# Side-chain changes in a minibinder against a nucleoid-associated protein

## The starting design

The starting design was a 91-residue minibinder that laid two helices against a largely helical site on a nucleoid-associated protein from Pseudonocardiaceae. Every structure and change in binding described here was computed, not measured.

Target sequence: MRDRQQRLEHMKRTFEEQSAKAGDVQRAMRELRGQGRSPDGAVTVTAAPSGAVVDLQLTEEALRRTPSALRADILSAIQMATQNATQLLDDAVGPITGNRLERIKQGLRHRDPAQEPGDG

Starting binder: MSKPMRIAKNMILLAKALKIILEMIMKGIKEESIEIALMYKEELYELFSKGEATPEKVKKIMDEFAKKMPKEERKIVKKAKKELIKLLEEQ

This is the structural model for those sequences.
């Protein structure tokens, strides 16, 4: 009796925790920014983890480049900004994923084998 | 898509997937079967948290889930399976 009620309450708490985690992840995807710079520092890009560019800063030195060289600098800065933003996302989602599954597996494995089919 | 983005998208989908499973449990399965549902909920959790959820892998987990259930509860699990696969195909 109490064990069934306990398991139902645990599942409801788990769902609520995962819903809060999903909200945190959505916020991180929306708000995290990474910055990237061209090798000479003439171009600076700020990007979201999606790769969406939210800012582009050019120095006067950048404007003295050929169009081909400037294009290359901008694309390199975008790539770096996006990589840095996704690293921040990785750092943020790592704690959220935690070791929860392992703790649940340990709880399930102590069940009486005569009562339950094993999880395999 | 980068691994962190795949994991992030799977974590967002996980909340929706857990809602589907919770509604199935509350509306359709007997209390004797709840522990089986919890075990397969944890398998889905692991799959999504790794960024590895696909329609094929979810189908496999849910087919095993249905096999472990009493016959009268299999239709409900198969309905939840269809909803989960639809969730993944809408991306």

Binder helix 1 supplied most of the interface. At its beginning, P4, M5, I7 and A8 met a patch that included the target's M29, L89, D90 and V93. Binder M11 and I12 lay against target K21, V25 and Q26, and the rest of the helix reached target Q18, F15, K12 and M11. From helix 2, binder E31 formed a salt bridge with target R4, while L38 and Y45 touched target M11 and Q18, respectively.

## Y45R

The first variant put arginine in place of binder Y45, which rested against target Q18. It was predicted to bind far more weakly than the start, and no reliable complex could be modelled. The aromatic ring may have provided packing that a flexible, charged chain could not.

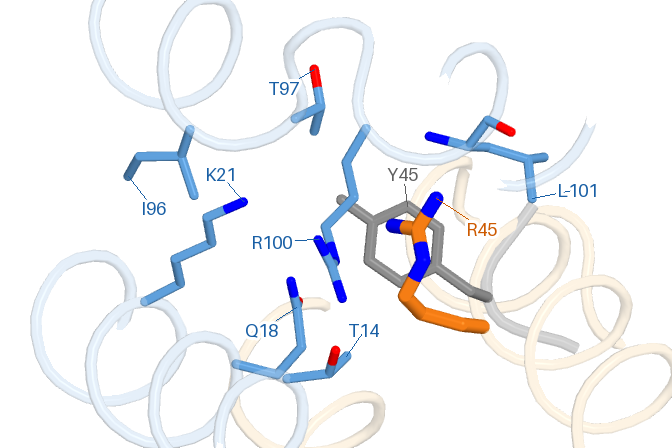
Y45R laid onto the earlier pose, with the old side chain gray, the new one orange and target residues, including T14, Q18 and K21, blue. Here and below, any dashes link polar atoms that lie close in one sampled model; the text counts only contacts that most of the models share.

## M11I+E35D

Binder M11 touched target K21 and T97, while E35 on helix 2 only grazed target R7. With isoleucine and aspartate in their places, predicted affinity increased, and this became the best design so far. I11 kept the old contacts and added target V25, V93 and I96, and D35 formed a salt bridge with target R7. Fuller hydrophobic packing, the charge pair or both could account for the gain.

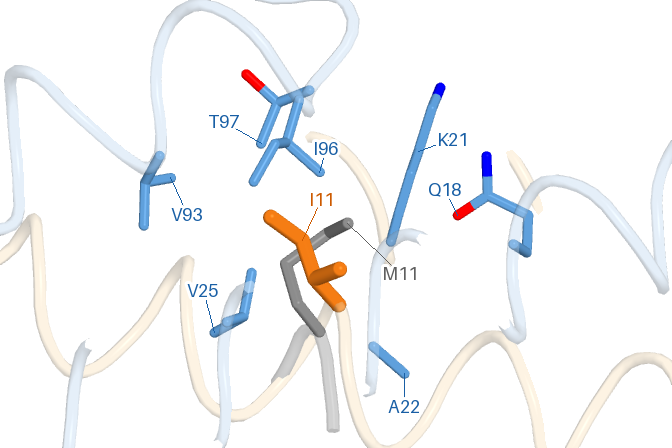
M11I among target K21, V25, V93, I96 and T97.

## P4E+Y45F

Binder P4, against target L89 and D90, became glutamate, and Y45, against target Q18, lost its hydroxyl. The pair was expected to hurt binding and was dropped. F45 still touched target Q18, E4 met target T86 and D90 but not L89, and binder I11 lost target V25. Placing one acid beside another was a plausible cost, though this variant could not separate the two changes.

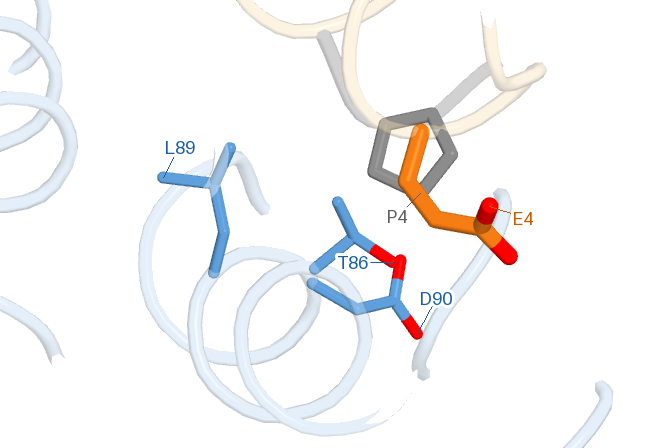
P4E beside target T86, L89 and D90.

## A8S

Serine added a hydroxyl to binder A8, which sat against target M29 and L89. Predicted affinity decreased sharply, and the binder could not be placed with confidence. A hydroxyl among hydrophobic side chains probably gave up its water without finding a hydrogen-bond partner. Alanine stayed.

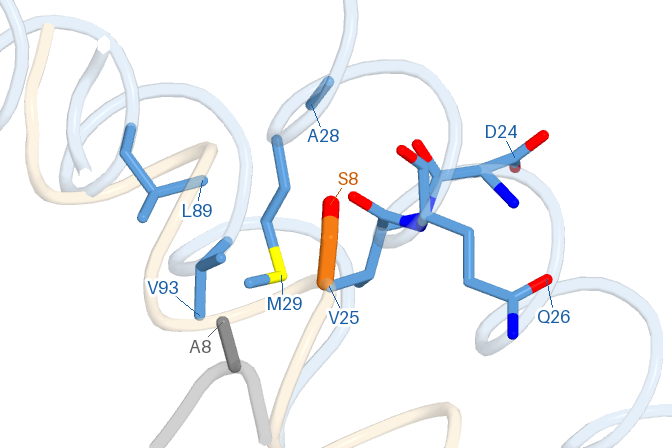
A8S laid onto the earlier pose, near target V25, M29, L89 and V93.

## P4H

Histidine replaced binder P4 at its contact with target L89 and D90. The variant was predicted to bind worse. H4 hydrogen-bonded to target D90, but neither it nor binder A8 touched target L89, and binder I7 lost target V93. The new bond apparently did not repay the lost hydrophobic packing.

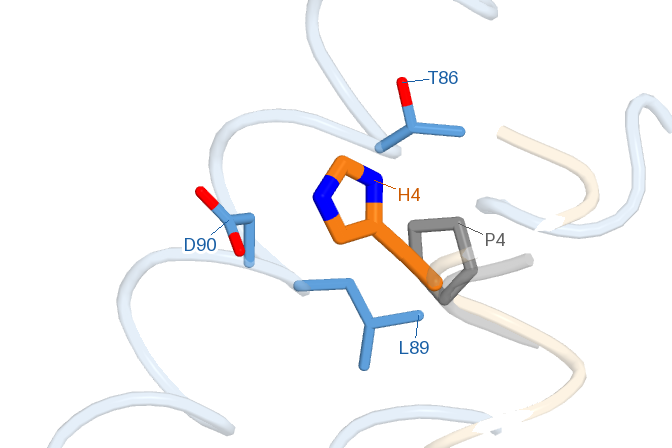
P4H with target T86, L89 and D90.

## D35N

Asparagine removed the charge from binder D35, the salt-bridge partner of target R7. Predicted binding was about the same, so aspartate remained. N35 hydrogen-bonded to that arginine, while binder I11 lost target K21. A neutral polar partner of similar size seemed sufficient.

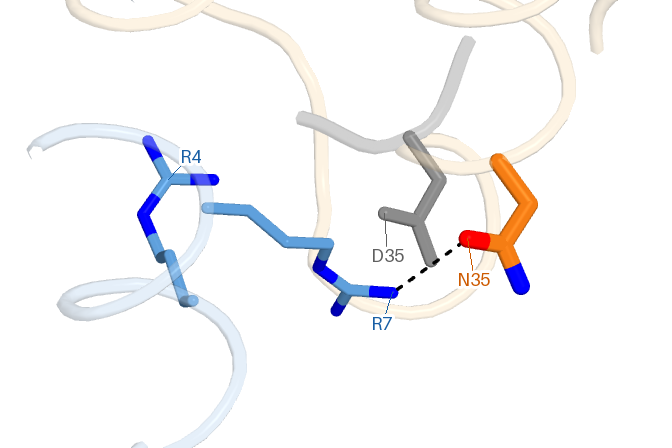
D35N near target R4 and R7.

## K9L

Binder K9, which lay against target M29, became leucine. Predicted affinity hardly moved, and the change was not kept. L9 had no consistent target contact, suggesting that the lysine's contact had contributed little.

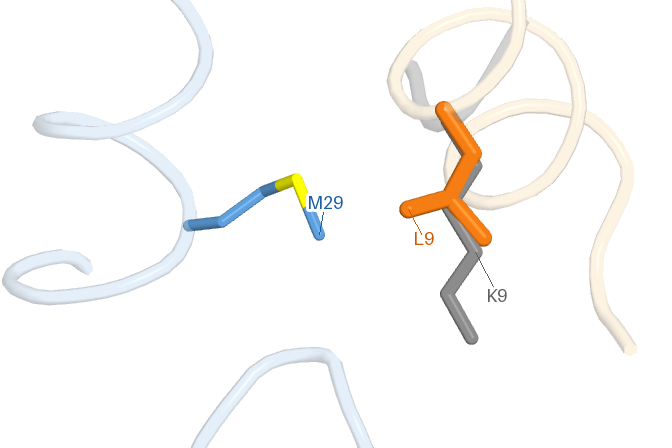
K9L and target M29.

## I12Q

Glutamine replaced binder I12, which was seated on target V25 and Q26. This was predicted to diminish binding greatly, and no dependable pose emerged. The site probably needed isoleucine's branched, hydrophobic shape, which a longer polar side chain could not imitate.

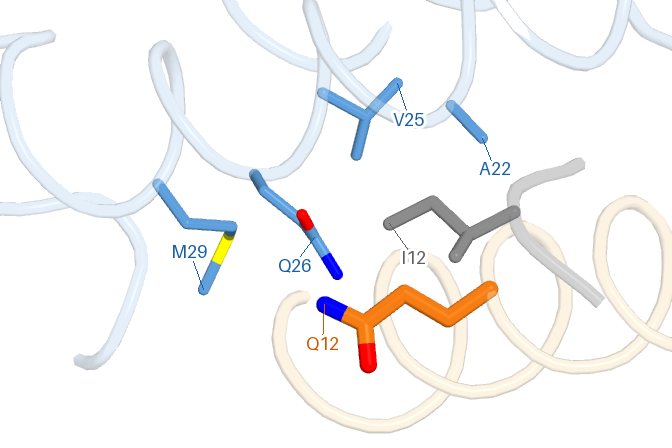
I12Q with target A22, V25, Q26 and M29.

## M5Y

Binder M5, in contact with target M29, P49, S50 and L89, became tyrosine. The variant was predicted to bind about as well, and methionine stayed. Y5 kept all those partners except L89, while binder P4 lost target L89 and I7 lost target V93. Packing by the broad ring may have offset these losses.

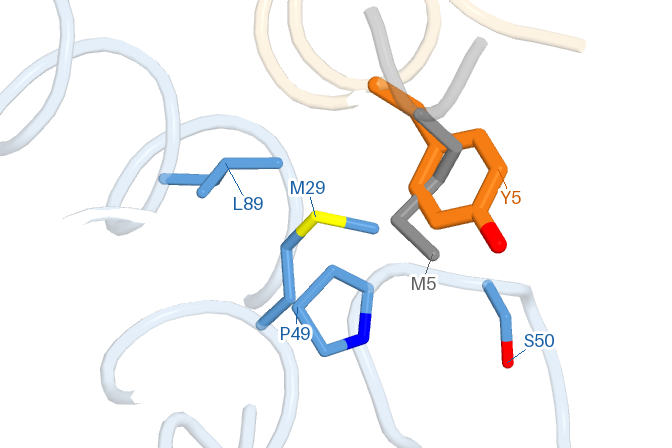
M5Y among target M29, P49, S50 and L89.

## E31D

Aspartate shortened binder E31, which in the best design so far touched target R4 and made a backbone hydrogen bond with it. The change was predicted to boost binding and was carried forward. D31 formed a salt bridge with target R4 and also touched target M1, while binder I21 lost target M11. The shorter side chain may have fitted better, but the contacts did not establish the cause, since E31 had made the same salt bridge in the starting design.

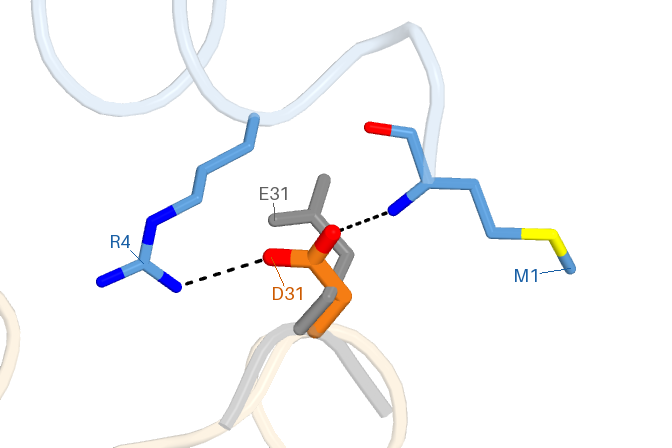
E31D beside target M1 and R4, with the old binder laid onto the new pose.

## P4E

Glutamate was now tried alone at binder P4, which touched target T86, L89 and D90. Predicted affinity decreased. E4 kept only target D90, bringing two negative charges close, and contacts shifted farther away around target M11 and F15. Repulsion probably added to the loss of proline's compact packing.

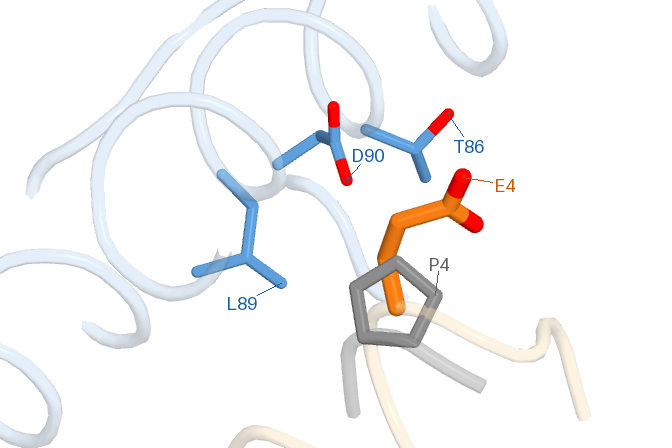
P4E near target T86, L89 and D90.

## I12L

Binder I12, now against target A22, V25 and Q26, was exchanged for its isomer leucine. The variant was predicted to bind more weakly. L12 touched the same residues, so the contacts did not explain the result. Taken with I12Q, it suggested that the position of the branch mattered as well as hydrophobicity.

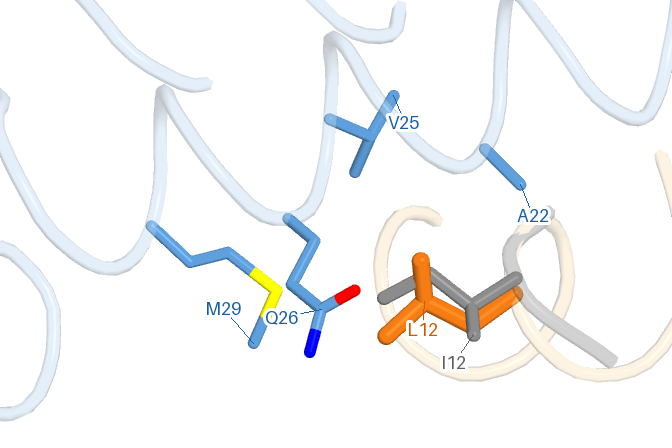
I12L beside target A22, V25, Q26 and M29.

## M39D

Binder M39 on helix 2 had no lasting contact with the target and was changed to aspartate. This variant was predicted to bind more tightly and became the best design so far. D39 joined D35 in forming a salt bridge with target R7. Binder I11, L22 and I34 gained target A22, F15 and L8, respectively, although backbone hydrogen bonds to target R4 and binder M26's contact with target L8 disappeared. Giving the arginine another polar partner was the likely benefit.

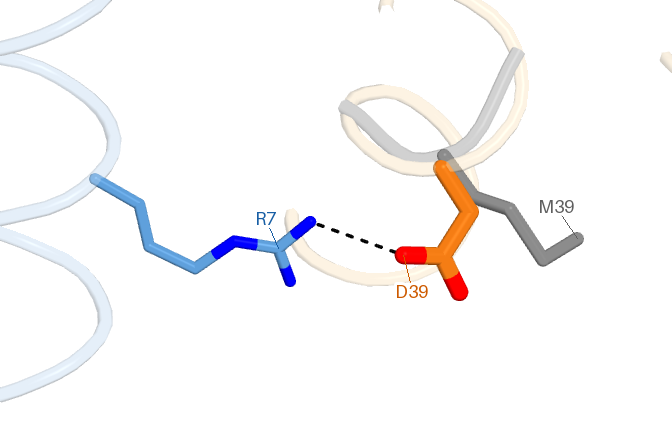
M39D and target R7, with the old binder laid onto the new pose.

## D39N

Asparagine then replaced binder D39, which was paired with target R7. Predicted binding was essentially unchanged, and aspartate was retained. N39 made a hydrogen bond to the arginine. As at binder position 35, a short polar contact appeared to matter more than a full charge.

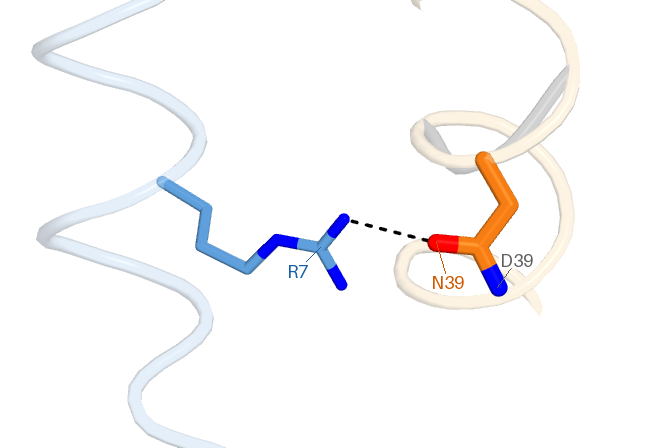
D39N next to target R7, with the old binder overlaid on the new pose.

## D35Y

Tyrosine replaced binder D35, the other salt-bridge partner of target R7. The change was expected to hurt binding severely. Y35 still hydrogen-bonded to the arginine and lay against it, and binder A15 gained target Q18. However, the contacts that binder I11, L22 and I34 had gained with M39D were lost. The bulky ring may have shifted the binder and loosened packing elsewhere.

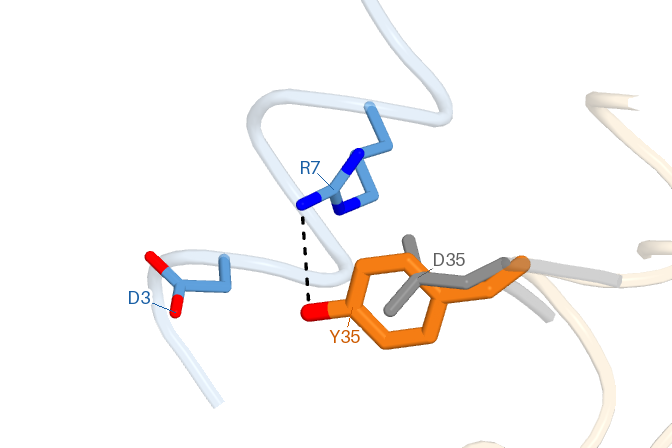
D35Y near target D3 and R7, with the old binder laid onto the new pose.

## P4K+L38W

Lysine replaced binder P4, against target T86, L89 and D90, and tryptophan replaced binder L38, against target R7, L8 and M11. The combination was predicted to bind far worse. K4 kept only target D90, and W38 lost target L8. Binder M5, A8 and I34 also lost hydrophobic contacts, though others formed along helix 1. Poorer packing at either end could have been responsible, so neither change could be blamed alone.

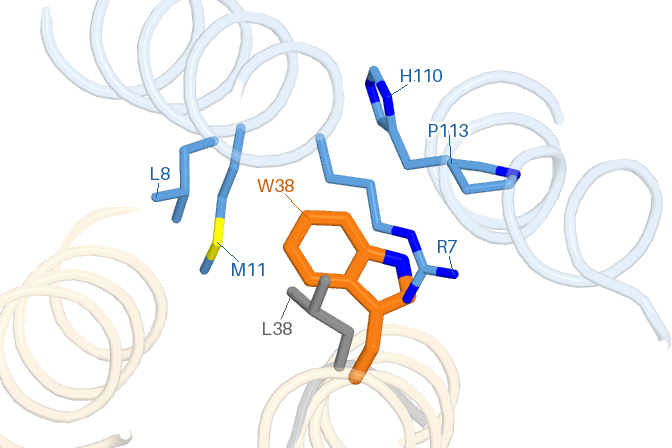
L38W among target R7, L8 and M11, with the old binder overlaid on the new pose.

## D31Y

Binder D31, by now only brushing target R4, became tyrosine. Predicted affinity stayed about level, and the change was not adopted. Y31 lay against target R4 and made a backbone hydrogen bond with it, and binder D35 also reached that arginine. Negative charge therefore seemed unnecessary at position 31.

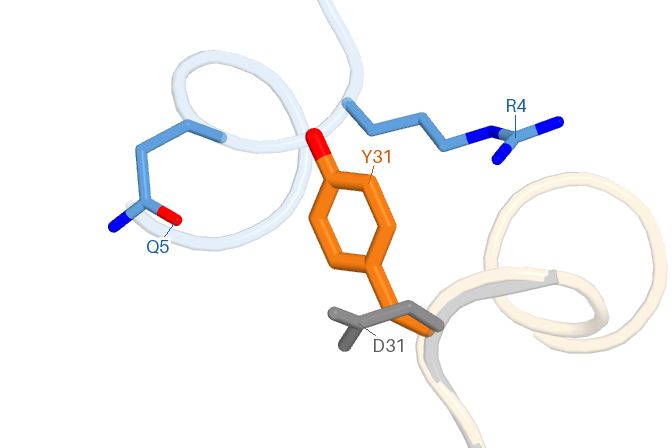
D31Y beside target R4 and Q5, with the old binder laid onto the new pose.

## The best design: M11I+E31D+E35D+M39D

The best design overall was predicted to bind far more tightly than the start, and its interface was modelled with confidence.

Final binder: MSKPMRIAKNIILLAKALKIILEMIMKGIKDESIDIALDYKEELYELFSKGEATPEKVKKIMDEFAKKMPKEERKIVKKAKKELIKLLEEQ

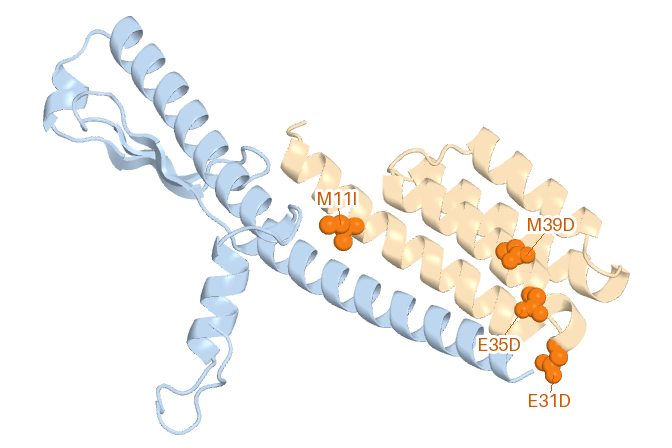
The final complex, with the target pale blue, the binder pale orange and the side chains that differ from the start as orange spheres.

## What this target wants from a binder

Along binder helix 1, the predictions favored closely fitting nonpolar side chains: P4 against target T86, L89 and D90, a small A8 against target M29, and I12 against target A22, V25 and Q26. Binder I11 sat in the same region, although its benefit was never separated from that of E35D. Binder L18, L22 and I25 covered target M11 and F15 but were not varied.

On helix 2, the predictions favored short polar residues, aspartate or asparagine, at positions 35 and 39 facing target R7. Position 31 did better with aspartate than glutamate and also accepted tyrosine. Tyrosine was strongly preferred to arginine at 45, and leucine remained the safer choice at 38, where tryptophan was tried only in a pair.

The predictions tolerated tyrosine at binder position 5 and leucine at 9. They argued against polar side chains at 8 and 12, even leucine at 12, larger polar or charged replacements for P4, and a bulky ring at 35.